User: The target is the gluconate 2-dehydrogenase subunit 3-like protein from the Terrabacteria group.

Target sequence: MALTDAQRAQLGAIADQLIPAGGGMPSASEAGVAGQYLDEVLTSLPDLGPALETALAAVDGLEPDAALAVLREDPAAWGVLTAVVPGAYFMNPAIRAAIGYPGLERRPIDASAEPDYLQDGLLDSVIARGPVFRPTPTD

Starting nanobody: EVQLVESGGGLVQTGGSLRLSCTASGSILSLLYMGWYRQVPGTQYELVAGIYTLGETKYEDSVKGRFTISRDNAKNTLYLQMNSLKPEDTGMYYCAGLRLRDRRRSWGQGTQVTVSS

Here is the predicted structure of the unmutated complex.
């Protein structure tokens, strides 16, 4: 599937509303969600390409936050967006490394609002801040 | 903020089956990764099964072939089908999901699974 450069820029901006930079993690566009990792997702799941084009056309000309608000209300558009954007984000090896594919984890039952720490900038960032439990693998 | 609520636990005999459900308060499509964890008394928590948004799955070795993780995006629900249950599967089972927006985990309250011999 061949998205235009304009459509890729549009997707990147919308994707950054879903996955903003923060907690030492890059935003969706910084992680290549509208670039090479989009291509990998669409190669693996080619039916998502036309669906993504349809969703982007429906919000053409809208600011990214307004575009996202429209897409949230359309189940088909929302489904494709939330498959492509997180899928492409996870395709990035740096993101996979930073998130850590869960194996044996020690799950603390603690509803603290922020995580205690990060071991490196992105190591264990998947257990970052908020009212969350923060599993910390010991292995 | 996504709230996760587990159900479907209970008492079952060896060889039996249970299906756990985990319902999210919002769209589960806002989660990058969802999984089931368990704590067996006297042991660490362990990942039982996980699923990413594009369908890639991972299973702990001792449950492969017996457990199946799946999700129903329309119902905002994650499932764990547990077949051929063994006493060592006894434990508290927790649903967890990694939030897209802040990349932090949300955890459920847990549901007890007890497998009698």
């Amino acid at each position: 599937m061949a998205l235009t450069d304009a459509q890729r820029a549009q997707l990147g901006a919308i994707a950054d509303q879903l996955i903003p930079a923060g907690g030492g993690m890059p935003s969706a566009s910084e992680a290549g969600v509208a670039g090479q990792y989009l291509d990998e997702v669409l190669t693996s799941l080619p039916d998502l390409g036309p669906a993504l084009e349809t969703a982007l056309a429906a919000v053409d000309g809208l600011e990214p936050d307004a575009a996202l608000a429209v897409l949230r209300e359309d189940p088909a558009a929302w489904g494709v967006l939330t498959a492509v954007v997180p899928g492409a984000y996870f395709m990035n090896p740096a993101i996979r490394a930073a998130i850590g594919y869960p194996g044996l984890e020690r799950r603390p039952i603690d509803a603290s609002a922020e995580p205690d720490y990060l071991q490196d900038g992105l190591l264990d960032s998947v257990i970052a801040r908020g009212p969350v439990f923060r599993p910390t693998p010991t292995d | 903020e996504v709230q996760l609520v587990e159900s479907g636990g209970g008492l079952v005999q060896t060889g039996g089956s249970l299906r756990l459900s985990c319902t999210a308060s919002g769209s589960i499509l806002s989660l990058l990764y969802m999984g089931w964890y368990r704590q067996v008394p006297g042991t660490q928590y362990e990942l039982v099964a996980g699923i990413y948004t594009l369908g890639e799955t991972k299973y702990e070795d001792s449950v492969k072939g017996r457990f199946t993780i799946s999700r129903d995006n329309a119902k905002n629900t994650l499932y764990l089908q547990m077949n051929s249950l063994k006493p060592e599967d006894t434990g508290m089972y927790y649903c967890a999901g990694l939030r897209l927006r802040d990349r932090r985990r949300s955890w459920g309250q847990g549901t007890q699974v007890t497998v009698s011999s």

Expert: Every structure and outcome here is a computed prediction, with no laboratory measurement behind it.

User: Numbering each chain sequentially, what do the binder edits Leu29→Ile and Tyr52→His do in the first trial?

Expert: Leu29 in CDR1 rests on target Thr82, and Tyr52 in CDR2 lies against target Phe90 and Tyr101. Predicted affinity falls. No reliable pose emerges. Histidine may cover that aromatic patch less well, but the edits cannot be judged separately.

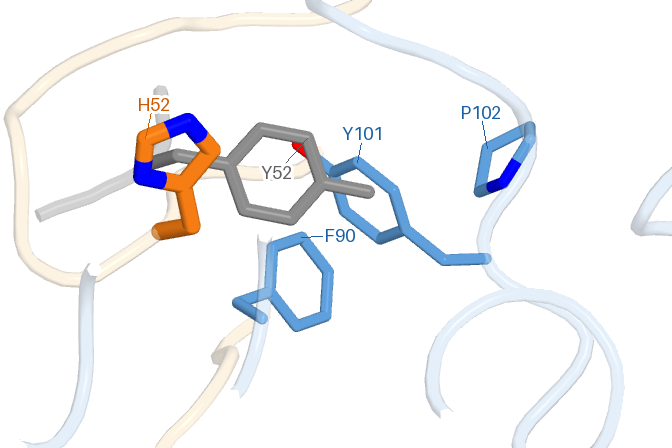
Tyr52→His, with the old side chain gray, the new one orange, and target Phe90, Tyr101 and Pro102 blue. Each close-up shows one of several predicted models, with close polar atoms joined by dashes; the text follows the consensus of the predictions, so the two can differ.

User: What about Leu98→Asn with Arg103→Lys, both in CDR3?

Expert: Leu98 touches target Ile99. Arg103 lies along target Ile19, Met25 and Tyr89, hydrogen bonding to that tyrosine and the backbone of target Pro20 and Pro26. The pair is predicted to be very damaging, and the pose is uncertain. Lysine probably cannot reproduce arginine's hydrogen bond network, and asparagine may suit a hydrophobic neighbor poorly.

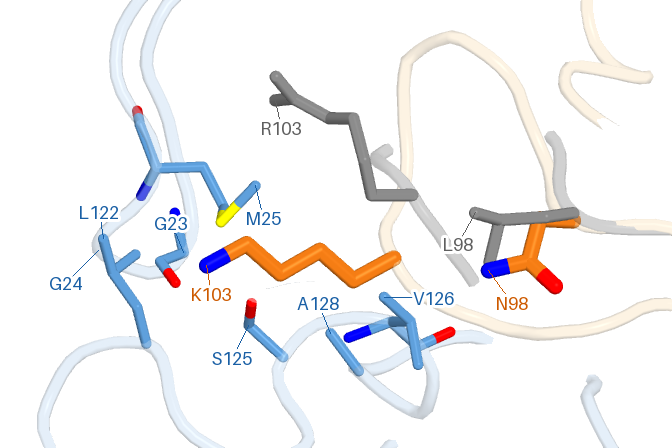
Arg103→Lys and Leu98→Asn laid onto the earlier pose, with target residues including Gly24, Met25 and Val126.

User: And Tyr33→Lys with Thr53→Ser?

Expert: Tyr33 in CDR1 meets target Pro102, while Thr53 in CDR2 meets target Pro86. The predicted effect is strongly negative. There is no dependable pose, but losing either the ring or the methyl group could weaken packing against these prolines.

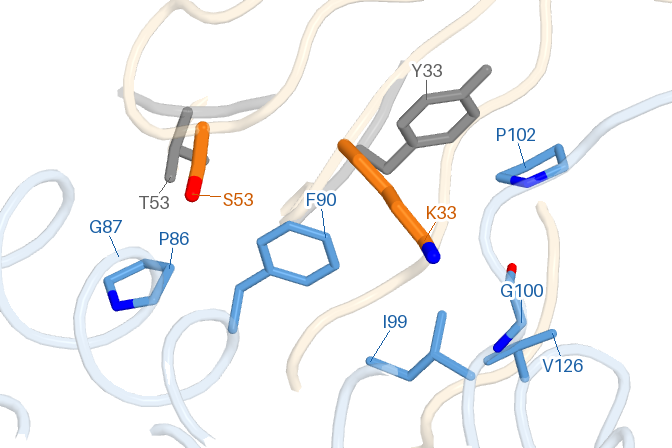
Tyr33→Lys and Thr53→Ser laid onto the earlier pose, with target residues including Pro86, Phe90 and Pro102.

User: How does Asp102→Gln fare?

Expert: This CDR3 aspartate has no consistent contact with the target. Predicted affinity falls sharply, and the binder cannot be placed with confidence. Contacts do not explain this, though the aspartate might support the loop's shape.

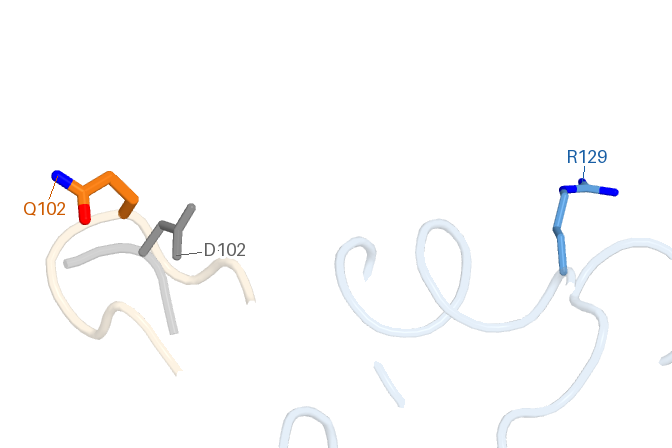
Asp102→Gln, shown with target Arg129.

User: What happens with Leu29→Tyr and Arg105→Lys?

Expert: Leu29 touches target Thr82, and Arg105 in CDR3 forms a salt bridge with target Glu105. The pair is predicted to be tolerated, with no clear gain, so the starting design remains the incumbent. In a shifted pose, the tyrosine reaches target Trp78 as well as Thr82, while the lysine finds no lasting partner. A gain may offset a loss, or both may matter little.

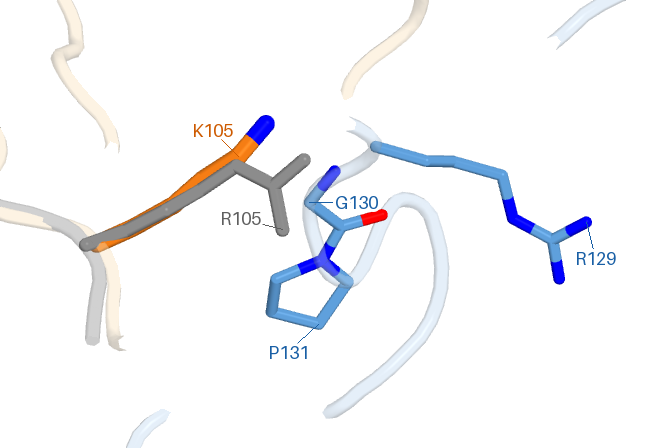
Arg105→Lys with target Arg129, Gly130 and Pro131, the old binder laid onto the new pose.

User: What does Lys58→Glu do?

Expert: Lys58 in CDR2 only grazes target Pro102. Predicted affinity rises, and this variant becomes the incumbent. The glutamate makes no steady contact, but the pose moves: binder Tyr52 trades target Tyr101 for Arg96, and binder Arg105 gains a hydrogen bond to the backbone of target Ile99. The benefit seems indirect, perhaps from a better charge balance near target Arg96.

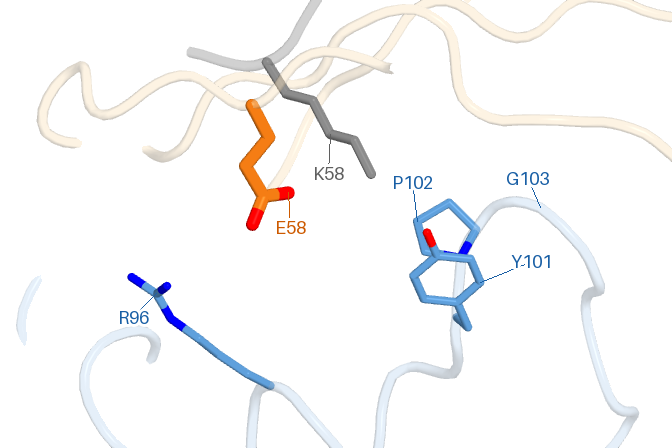
Lys58→Glu with target Arg96, Tyr101, Pro102 and Gly103.

User: And Leu54→Phe?

Expert: Leu54 in CDR2 nestles among target Val41, Leu45, Ala83 and Gly87. The edit is predicted to be very harmful and leaves no trustworthy pose. Both side chains are hydrophobic, so the likely trouble is fitting a large, rigid ring into this pocket.

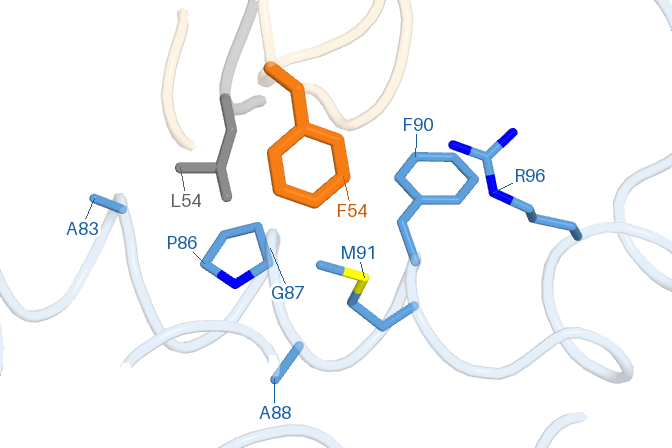
Leu54→Phe with target residues including Ala83, Gly87, Phe90 and Met91.

User: What about its neighbor, Thr53→Leu?

Expert: Thr53 sits against Pro86 on a target helix. Predicted affinity falls steeply. The leucine still touches that proline, but the binder shifts, and although its Tyr45 gains target Pro102, its Leu54 loses target Val41 and Leu45. The extra bulk may lever Leu54 partly out of its pocket.

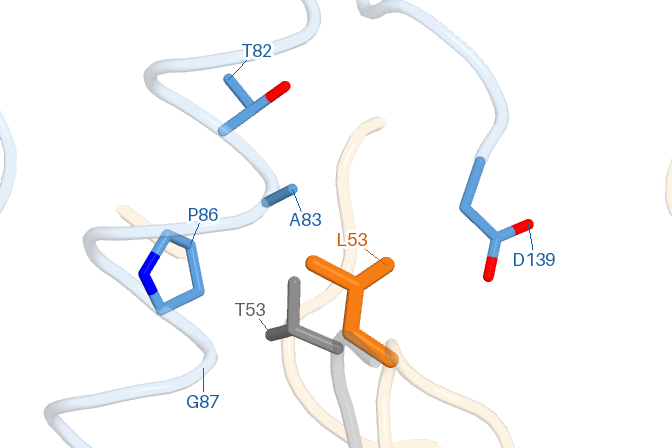
Thr53→Leu with target residues including Thr82, Ala83, Pro86 and Gly87.

User: How does the trial of Arg99→Tyr go?

Expert: Arg99 in CDR3 has no regular partner on the target. The predicted effect is negative. Tyrosine finds none either, and in the altered pose binder Leu98 loses a contact with target Phe90. Position 99 may influence how the loop presents its neighbors.

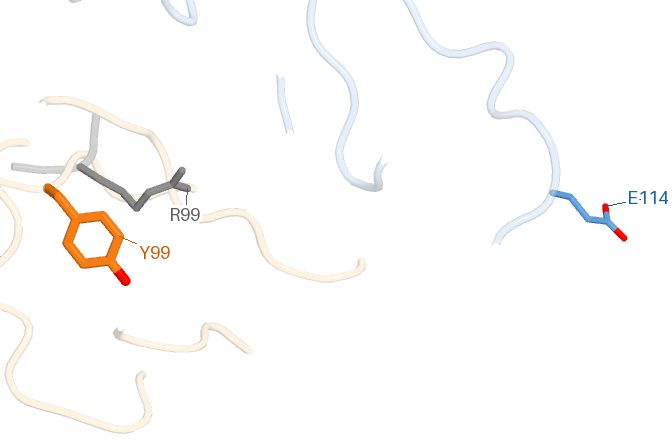
Arg99→Tyr, shown with target Glu114.

User: What comes of Leu29→Ile with Leu100→Met?

Expert: Leu29 contacts target Thr82, and Leu100 in CDR3 lies against target Leu18 and Ile19 in the incumbent. The pair is predicted to be helpful, and both edits are carried forward. As the pose adjusts, isoleucine keeps Thr82, while methionine keeps Leu18 and Ile19 and adds target Pro86. Its longer, flexible chain may span this hydrophobic patch better, though neither edit is isolated. Ile29 appearing here also makes Tyr52→His the likelier culprit in the first trial.

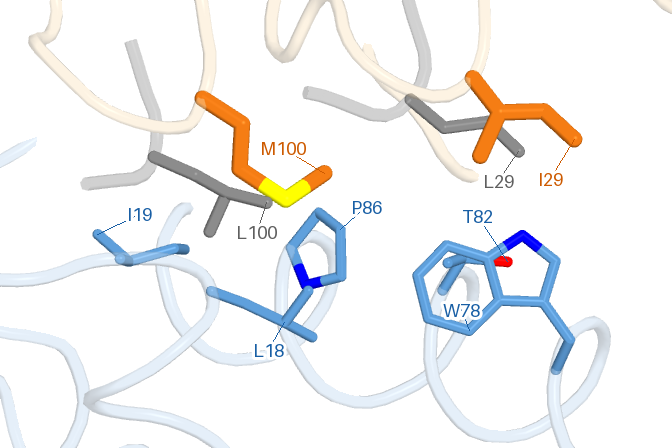
Leu100→Met and Leu29→Ile with target Leu18, Ile19, Trp78, Thr82 and Pro86.

User: And Arg99→Ser?

Expert: Arg99 still makes no steady target contact. Predicted affinity falls. Serine makes none either, and binder Ile29 slips off target Thr82 as the pose changes. Since both a large and a small replacement do worse, arginine may contribute through charge or loop conformation.

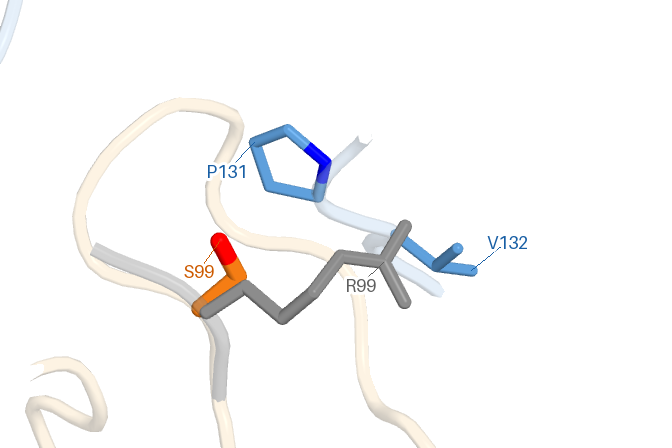
Arg99→Ser with target Pro131 and Val132, the old binder laid onto the new pose.

User: What do Tyr52→His and Glu56→Asn do together?

Expert: In CDR2, Tyr52 leans on target Phe90 and Arg96, and Glu56 forms a salt bridge with that same arginine. The combination is predicted to be severely damaging. Histidine keeps only Phe90, and asparagine has no stable partner. The framework shifts too, with binder Tyr37 and Trp107 leaving target Pro102 and the tryptophan meeting target Arg107. Releasing target Arg96 is a plausible cause, though each edit's share is unknown.

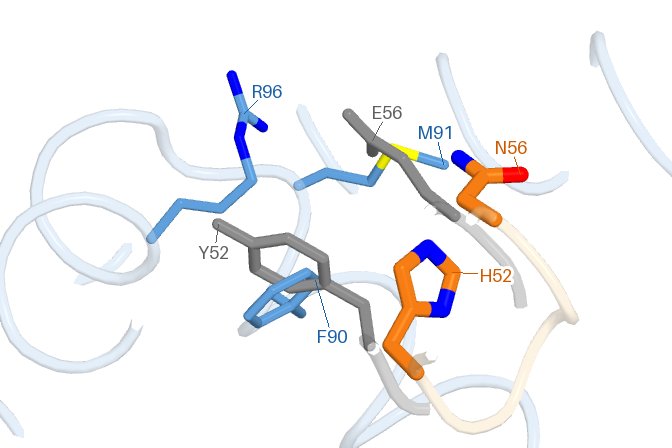
Tyr52→His and Glu56→Asn with target Phe90, Met91 and Arg96.

User: How about Arg101→Leu with Ser106→Lys?

Expert: In CDR3, Arg101 hydrogen bonds to the backbone of target Gln17, while Ser106 has no persistent contact. The pair is predicted to be harmless but no improvement, so the incumbent stays. Leucine settles against target Pro20, and lysine remains unengaged. In the shifted pose, binder Leu32 loses target Tyr89, and binder Trp107 swaps target Pro102 for Arg107. Hydrophobic packing may make up for the missing hydrogen bond.

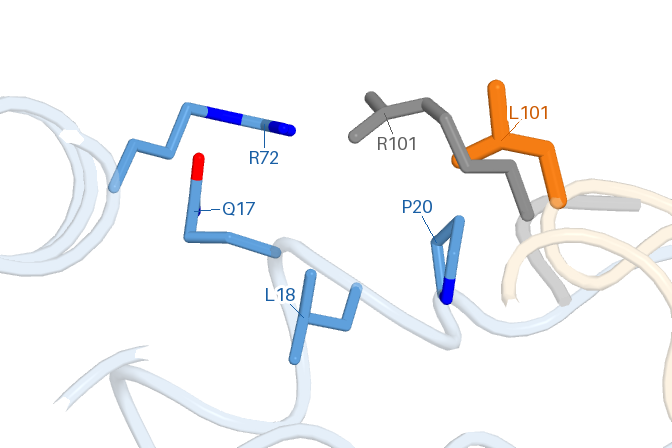
Arg101→Leu with target Gln17, Leu18, Pro20 and Arg72.

User: What happens with Leu31→Phe and Leu32→Gly?

Expert: In CDR1, Leu31 has no steady contact, whereas Leu32 presses against target Pro86, Tyr89 and Phe90. The pair is predicted to be advantageous and joins the incumbent. Phenylalanine gains no lasting contact, and glycine merely brushes Pro86 and Phe90. The binder resettles, bringing its Thr53 onto target Gly87 and its Arg101 onto target Pro20, while its Tyr33, Met100 and Trp107 lose target Phe90, Leu18 and Pro102, respectively. Less bulk or a freer backbone at position 32 may let the loops seat better, but Phe31 could also contribute.

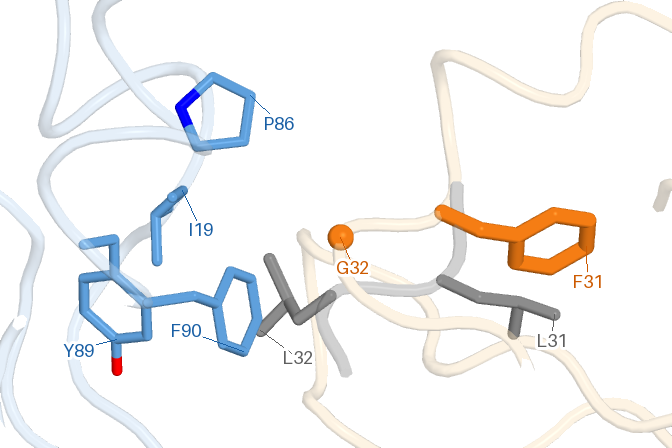
Leu32→Gly and Leu31→Phe with target Ile19, Pro86, Tyr89 and Phe90.

User: And Arg101→Ala?

Expert: Arg101 now both hydrogen bonds to the backbone of target Gln17 and rests on target Pro20. The predicted effect is negative, and the edit is dropped. Alanine only skims target Leu18 and Pro20. With the pose shifted, binder Thr53 loses target Gly87, although binder Met100 gains target Phe90 and binder Arg105 forms a salt bridge with target Glu105. Given the tolerated leucine variant, reach may matter more here than charge.

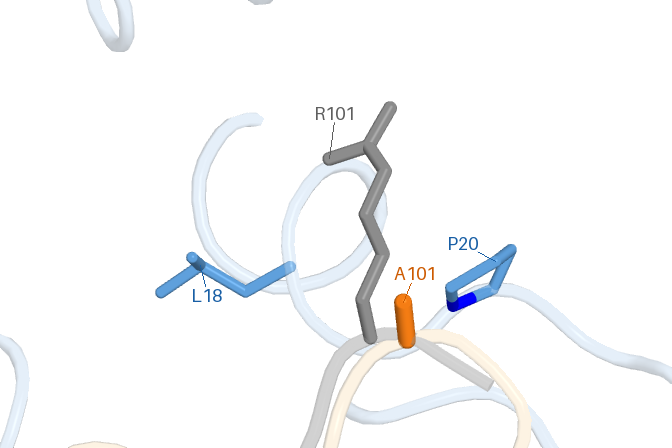
Arg101→Ala with target Leu18 and Pro20, the old binder laid onto the new pose.

User: Which design comes out best?

Expert: It carries Leu29→Ile, Leu31→Phe, Leu32→Gly, Lys58→Glu and Leu100→Met. Its predicted affinity is far above the starting design's, and its interface is modelled with moderate confidence.

Final sequence: EVQLVESGGGLVQTGGSLRLSCTASGSIISFGYMGWYRQVPGTQYELVAGIYTLGETEYEDSVKGRFTISRDNAKNTLYLQMNSLKPEDTGMYYCAGLRMRDRRRSWGQGTQVTVSS

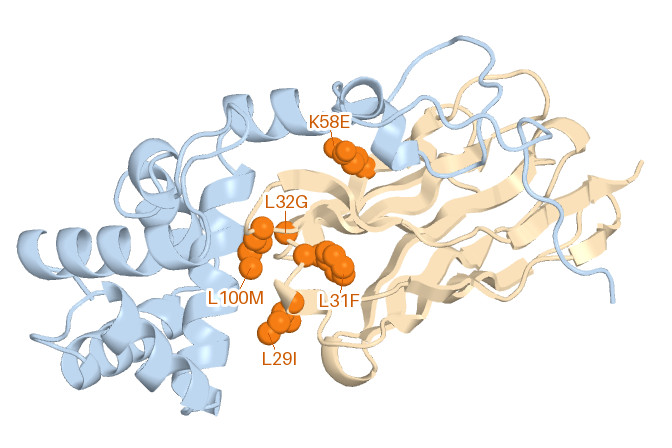
The final complex, with the target pale blue, the binder pale orange and the changed side chains as orange spheres.

User: What does this target want from a binder?

Expert: The predictions favor a closely fitted CDR2: leucine at 54 for the pocket around target Val41 and Leu45, compact threonine at 53 against target Pro86, and aromatic Tyr52 with acidic Glu56 at target Phe90 and Arg96.

In CDR3, they favor Arg103 for hydrogen bonds to target Tyr89 and nearby backbone, hydrophobic Leu98 and Met100 for the surface spanning target Ile19, Pro86, Phe90 and Ile99, and a side chain at 101 long enough to cover target Pro20. Framework Gln44 also engages target Glu105 through Arg107 in the final model, though no trial tests it.

Binder position 29 appears to accept varied hydrophobic side chains, Phe31 and Gly32 are favored as a pair, and glutamate is preferred to lysine at 58. The predictions argue against extra bulk at 53 or 54, alanine at 101, and the paired replacements tried at 33 and 53, 52 and 56, or 98 and 103. They also favor keeping binder Arg99 and Asp102, even though neither steadily touches the target.